Side-chain replacements in a nanobody directed at guanosine-3',5'-bis(diphosphate) 3'-pyrophosphohydrolase

The target was guanosine-3',5'-bis(diphosphate) 3'-pyrophosphohydrolase, or possibly one domain of that enzyme. Its site was built mainly from helices and loops, and the binder was a 120-residue nanobody.

Target sequence: MSKKQAKMTSVAYALAANAFDGVFDRGGRPYFEHCLEVCRKLGPKASDKLKQVAILHDYLEDVQGATRDDLIDMGFSPDVVESIVRLTKVHGKDYKDPDVYEEYLQGIEDNRMACLVKMCDFRHNSDLRRLKGVTEKDMKRSFKYQEGYYRLVNVANLWGWSSEQKEM

Starting nanobody sequence: ELQLVESGGGLVQAGGSLTVSCAASGRSISDRDLGWSRQAPGKERELVAGIDDDGNAAYADTVKGRFTISRDNAKNTLYLQMNSLKPEDTAMYYCAATREIGDEYYYGYWGQGTQVTVSG

Co-folded model of the target and the binder:
Amino acid sequence: MSKKQAKMTSVAYALAANAFDGVFDRGGRPYFEHCLEVCRKLGPKASDKLKQVAILHDYLEDVQGATRDDLIDMGFSPDVVESIVRLTKVHGKDYKDPDVYEEYLQGIEDNRMACLVKMCDFRHNSDLRRLKGVTEKDMKRSFKYQEGYYRLVNVANLWGWSSEQKEM
Amino acid sequence: ELQLVESGGGLVQAGGSLTVSCAASGRSISDRDLGWSRQAPGKERELVAGIDDDGNAAYADTVKGRFTISRDNAKNTLYLQMNSLKPEDTAMYYCAATREIGDEYYYGYWGQGTQVTVSG
Repeated sequence: MSKKQAKMTSVAYALAANAFDGVFDRGGRPYFEHCLEVCRKLGPKASDKLKQVAILHDYLEDVQGATRDDLIDMGFSPDVVESIVRLTKVHGKDYKDPDVYEEYLQGIEDNRMACLVKMCDFRHNSDLRRLKGVTEKDMKRSFKYQEGYYRLVNVANLWGWSSEQKEM
Repeated sequence: ELQLVESGGGLVQAGGSLTVSCAASGRSISDRDLGWSRQAPGKERELVAGIDDDGNAAYADTVKGRFTISRDNAKNTLYLQMNSLKPEDTAMYYCAATREIGDEYYYGYWGQGTQVTVSG
């Protein structure tokens, strides 16, 4: 058992709750609840490191000026930070370009923690019941998320990855 | 950078009507979802109305049938028409616009708010 990793999970919760204050989804719920739900979807036996990746999966993308070195300096381990980086879309790239999006997903597929977290992220984002009304654009986005989900499920099945495994 | 400024708040009698506006500057709102939230003293902020870039609107149950959200992309402006106002509608009203985070759009741009006070 790593007492340091349990402490860093608490730090991740505090960091995300503070950083995403004032951010709301299109159903009117606090964005932080998205972080919690992605974490919950990993299951009750998920490791501390896997929970940290889930809670912080959008941190580097959304928090202005935040860097991978900031997370390292806070005490997050290099493998946790690497997984968060792989989940982070780079400013200035057009992820509507299929080649850019393919490269993004390939980077996620090569990393166990990023893959498992992104599966949960796709599941939560695809849930149309969270919305006050569903448009055709919402249907198209949900379809894309479902395609992403099953793609990553197939990768996880191929390598035997599950949320109950421990990191080294 | 997108800036949002609300106006049109004030004191109104119960049963009355009021329109609040939100002027956007720096960037166009035409491709964004927009919304109105409100916060009463000692309470959490709640989303009361949203409108997508195609003009489809959705409302919280507490304001359905009384409030109407609309947008004018040519004027870069968002509106909230509030009818049949009740004292419980008293709050600071904030406009919001989405930005993309990860694969989804979240309300991440906010104005400073305009106070609406309903007496009676």

The site included target residues Y31, D58, D62, R130, K137, R141 and Y145 in helices, with G22 through G27 and K89 in loops. Numbering ran sequentially along each chain, without an antibody scheme. Binding was never measured, and all structures and outcomes were computed predictions. Each trial made one replacement in the baseline, meaning the best design up to that point.

Trial 1. D103W, in the binder's CDR3 loop, was scored as a predicted loss. A bulky aromatic group took the place of a small acid, but neither this variant nor the start could be placed reliably on the target, so contacts offered no explanation.

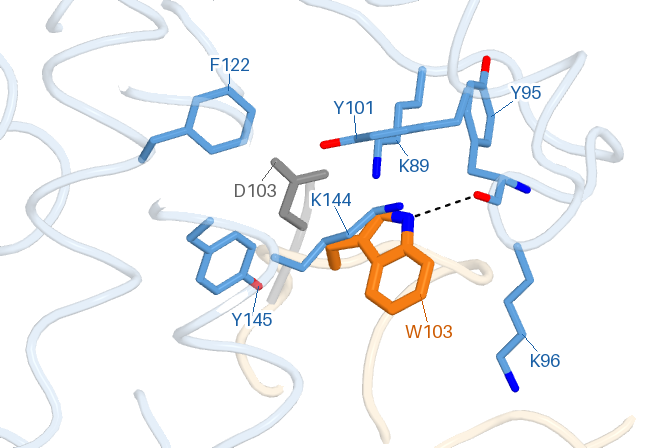
D103W near target K89, F122 and Y145, with the old side chain gray, the new one orange and target residues blue. These views use one predicted model apiece and draw its polar contacts as dashes; the text follows the consensus of the predictions, so the two can differ.

Trial 2. For the D103Q variant, binding was expected to be weaker than the baseline's. The binding geometry remained uncertain. Glutamine and tryptophan both removed a negative charge, which suggested that the charge was useful here.

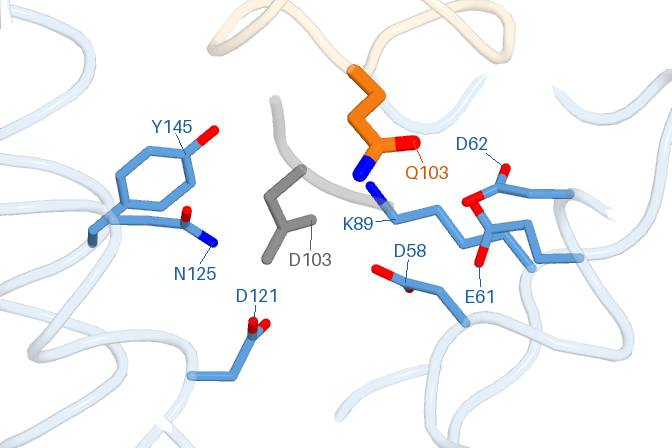
D103Q with target K89, D121, N125 and Y145.

Trial 3. I101R, in CDR3, was predicted to make the nanobody bind worse. It exchanged a branched hydrocarbon for a long, positive side chain. Neither complex was modelled well enough to reveal a cause.

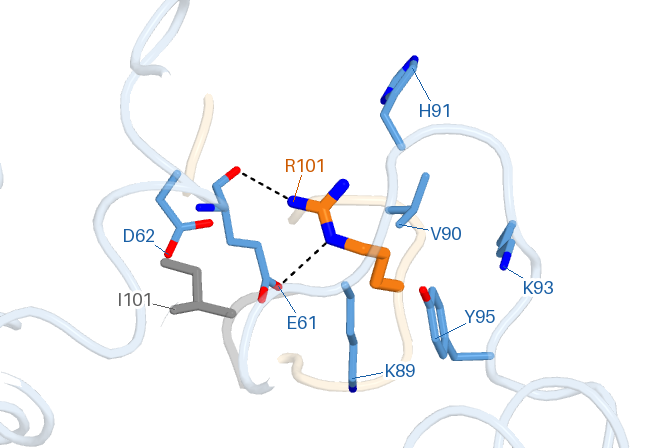
I101R near target E61, D62 and K89, with the old binder laid onto the new pose.

Trial 4. In this binder, the CDR3 replacement G102H reduced predicted binding. Histidine added bulk and restricted the backbone, though there was no dependable structure to show whether either mattered. The start remained the baseline.

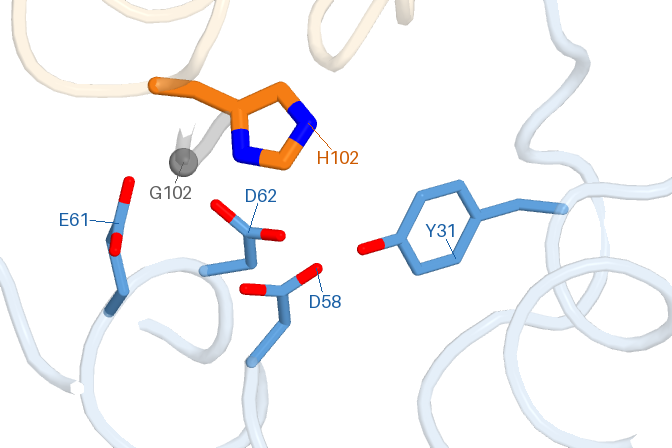
G102H with target Y31, D58, E61 and D62.

Trial 5. With E100K present in CDR3, the binder's modelled hold tightened greatly. The nanobody now took up a well-defined position, yet its K100 lay near the similarly charged target K89, which did not explain the gain. Removing the glutamate may have mattered more than adding the lysine. E100K entered the baseline.

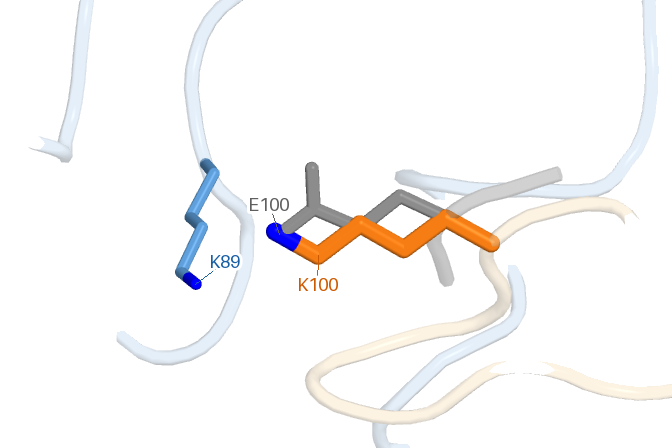
E100K with target K89.

Trial 6. According to the model, E104G in CDR3 probably lowered affinity. The glutamate had formed salt bridges with target R130 and R141, hydrogen-bonded to Y145, and rested against N125, R130 and Y145. Glycine merely grazed N125, so the loss plausibly came from leaving this basic patch without its partner.

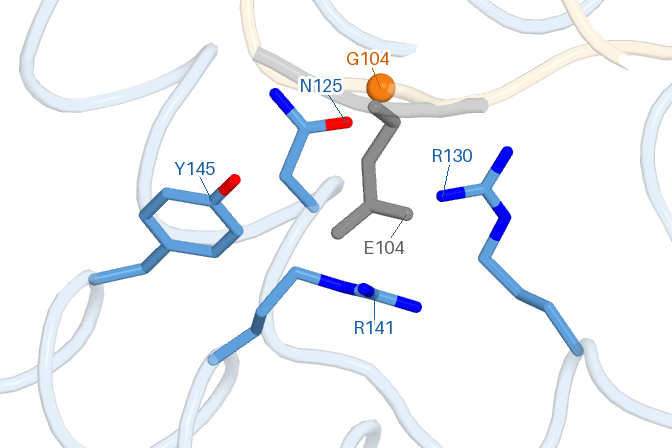
E104G with target N125, R130, R141 and Y145.

Trial 7. The computed verdict on E104D was a loss. Aspartate kept the bridges to target R130 and R141 and added one to R26, but gave up the packing and the hydrogen bond to Y145. Charge alone seemed insufficient without glutamate's extra reach.

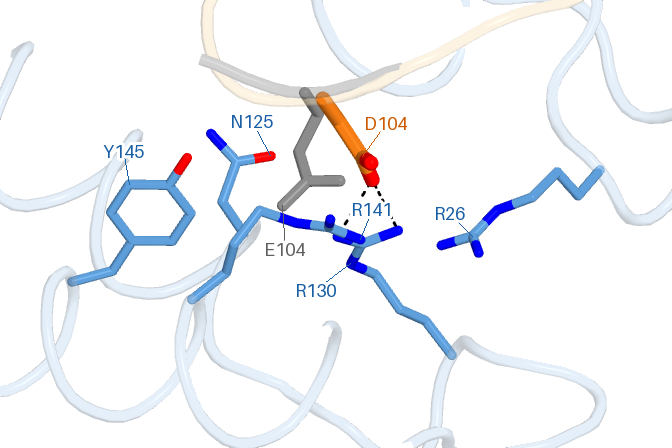
E104D with target R26, N125, R130, R141 and Y145.

Trial 8. The CDR3 variant R99N was expected to bind far more weakly than the baseline. Arginine had hydrogen-bonded to the backbone of target D62, and with asparagine the nanobody's placement became uncertain. The shorter side chain may have been unable to span that gap.

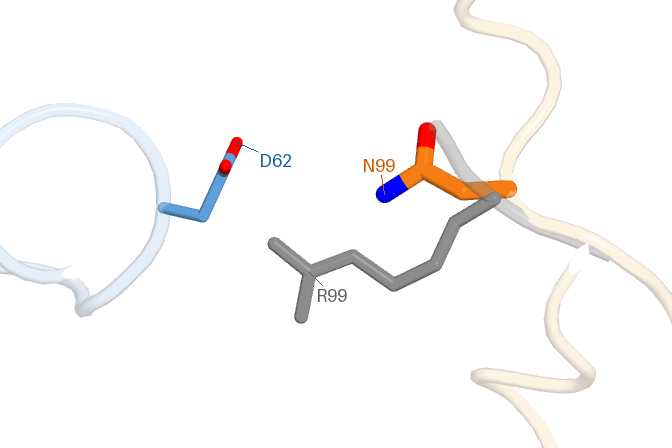
R99N near target D62, with the variant laid onto the earlier design's pose.

Trial 9. Y105D, in CDR3, made the nanobody bind better in the prediction. Tyrosine had made no consistent contact, whereas aspartate formed a salt bridge with target R141, the likely source of the gain. Binder E104 also switched a bridge from target R130 to R26, and binder K100 was no longer close to target K89. Y105D was carried forward.

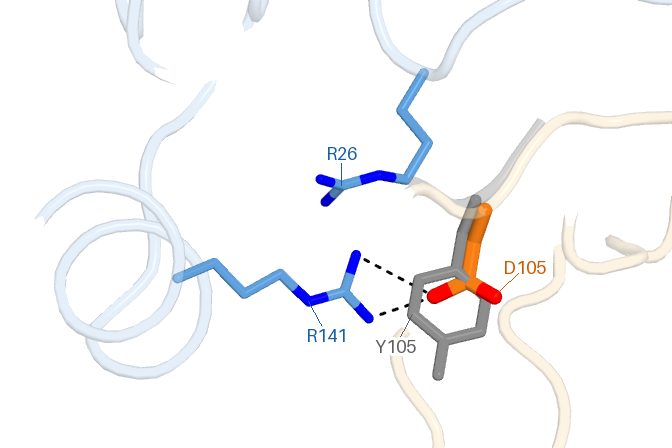
Y105D with target R26 and R141.

Trial 10. In this background, Y107D in CDR3 sharply reduced computed binding. Tyrosine had lain against target D25 and R26 and shared a backbone-to-backbone hydrogen bond with F24. The variant had no reliable placement, perhaps because it lost the ring's packing and brought an acid near target D25.

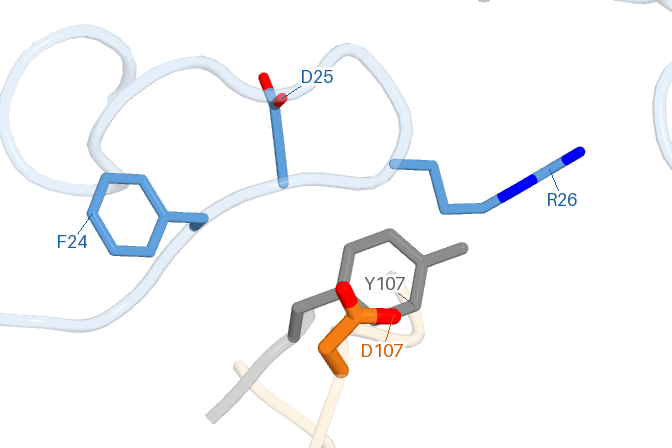
Y107D with target F24, D25 and R26.

Trial 11. Once G108R was present in CDR3, the predicted hold loosened greatly. Glycine had only brushed target G22 and V23, and with arginine no dependable complex emerged. There was probably too little room for a long, charged side chain.

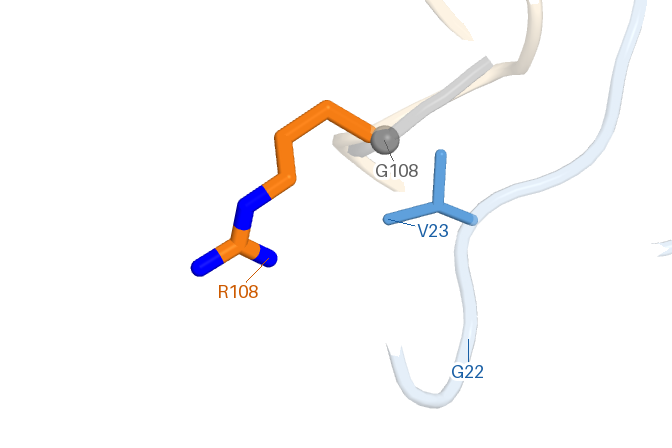
G108R near target G22 and V23, with the variant laid onto the earlier design's pose.

Trial 12. By the model's estimate, D33E in CDR1 probably left affinity about the same. Aspartate had bridged to target K137. Glutamate instead bridged to R26 and R141 and leaned against R26, but also approached the acidic target D138. These changes appeared to cancel, and the baseline kept D33.

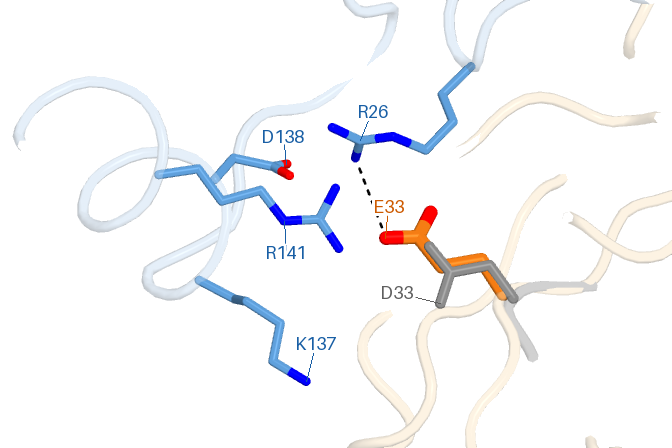
D33E with target R26, K137, D138 and R141.

Trial 13. E104D, now scored alongside D105, gave a large predicted loss. Aspartate retained the bridges to target R26 and R141 and added R130, but lost the packing against N125 and Y145 and the hydrogen bond to Y145. Again, an extra ion pair did not seem to compensate.

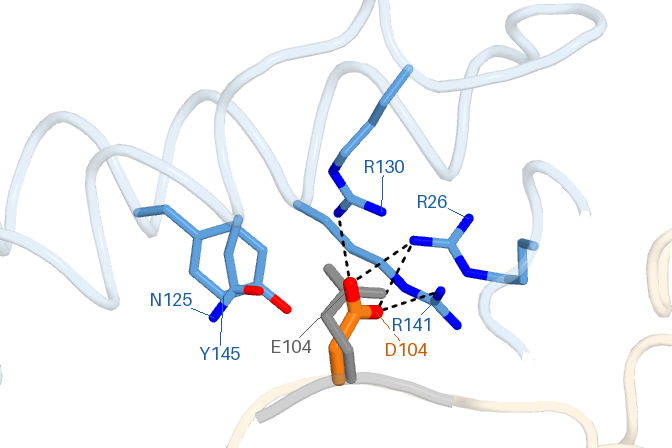
E104D with target R26, N125, R130, R141 and Y145.

Trial 14. For E104G in the same background, expected binding was far weaker than the baseline's. The bridges to target R26 and R141, the packing and the hydrogen bond gave way to a faint contact with Y145. The binder's neighbouring D105 evidently could not stand in for the glutamate.

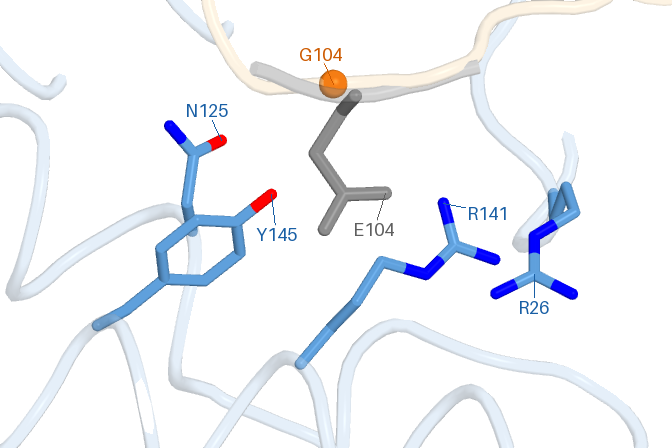
E104G with target R26, N125, R141 and Y145.

Trial 15. G102R was predicted to make the nanobody bind far worse. The glycine backbone had hydrogen-bonded to target D62, whereas the variant could not be positioned with confidence. Together with G102H, this suggested that the loop needed glycine's small size or flexibility here.

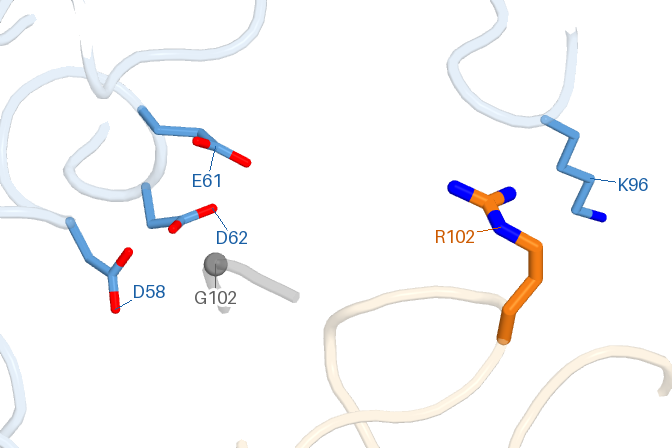
G102R near target D58, E61, D62 and K96, with the variant laid onto the earlier design's pose.

Trial 16. In this binder, G108A boosted predicted binding. Alanine touched target G22 and V23 only lightly, as glycine had, while binder E104 regained its bridge to target R130. The local contacts did not explain the gain, but a methyl group may have steadied the loop where arginine was too large. G108A joined the baseline.

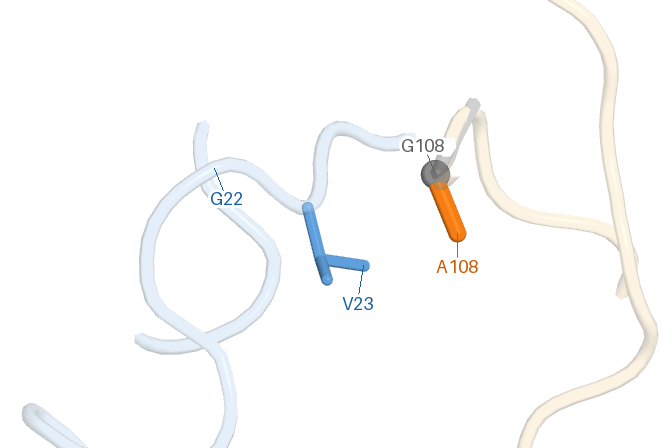
G108A with target G22 and V23.

Trial 17. With Y106K in CDR3, the modelled hold became much looser. Tyrosine had nestled against target V23, F24, D25 and Y31. Lysine kept Y31 and met D58 and D62 through packing and salt bridges, and the nanobody shifted. Binder D33, R45 and D53 gained contacts with target R141, F24 and K96, respectively, while binder L47 lost target G28 and binder I101 lost target F20. The new salt bridges apparently could not replace the aromatic packing.

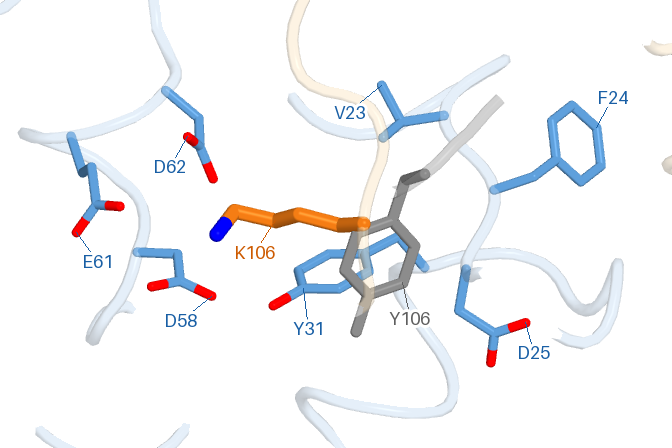
Y106K with target V23, F24, D25, Y31, D58 and D62.

Trial 18. The model indicated that D53Y, in CDR2, probably lowered affinity. A salt bridge with target K137 became simple packing, and binder D33 lost its bridge to target R26. The target lysine seemed better served by an acid than by a ring, and the baseline stood.

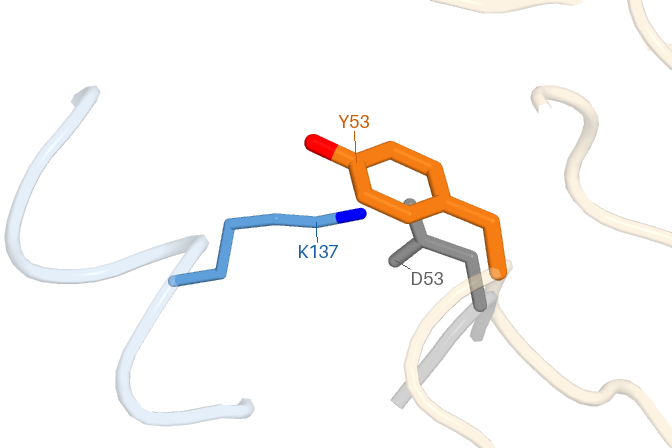
D53Y with target K137.

The best design carried E100K, Y105D and G108A. It was predicted to bind far better than the start, with a confidently modelled interface.

Final nanobody sequence: ELQLVESGGGLVQAGGSLTVSCAASGRSISDRDLGWSRQAPGKERELVAGIDDDGNAAYADTVKGRFTISRDNAKNTLYLQMNSLKPEDTAMYYCAATRKIGDEDYYAYWGQGTQVTVSG

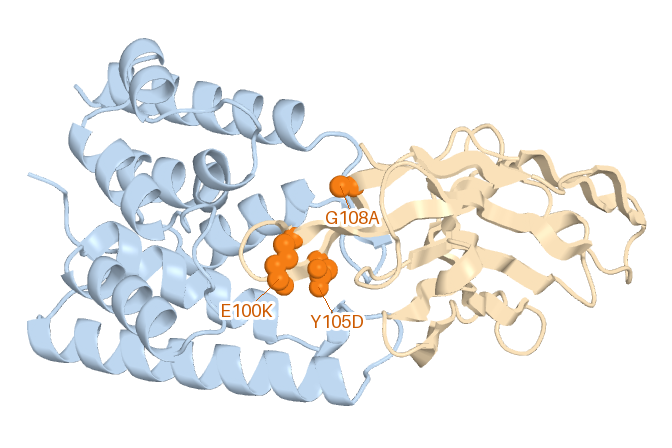
The final complex, with the target pale blue, the binder pale orange and the side chains that differed from the start as orange spheres.

The predictions favored an interface carried by CDR3, with an acidic stretch facing the target's basic residues. Binder D103 paired with target K89 and K118, binder E104 with target R26, R130 and R141, and binder D105 with target R141. Position 104 did best with glutamate, which also reached target Y145. Outside CDR3, binder D33 and D53 paired with target K137, and position 33 tolerated either acid.

The predictions also favored hydrophobic I101 and aromatic Y106 and Y107 in the binder, which together covered target V23 through R26 and Y31. Around them, the preferred binder residues were a long hydrogen-bond donor at 99, lysine over glutamate at 100, glycine at 102 and alanine at 108. The changes to avoid were bulk at 102 or 108, a shorter side chain at 99 or 104, loss of the acid at 53 or 103, and a charge in place of the packing side chains at 101, 106 or 107, even where it offered new salt bridges.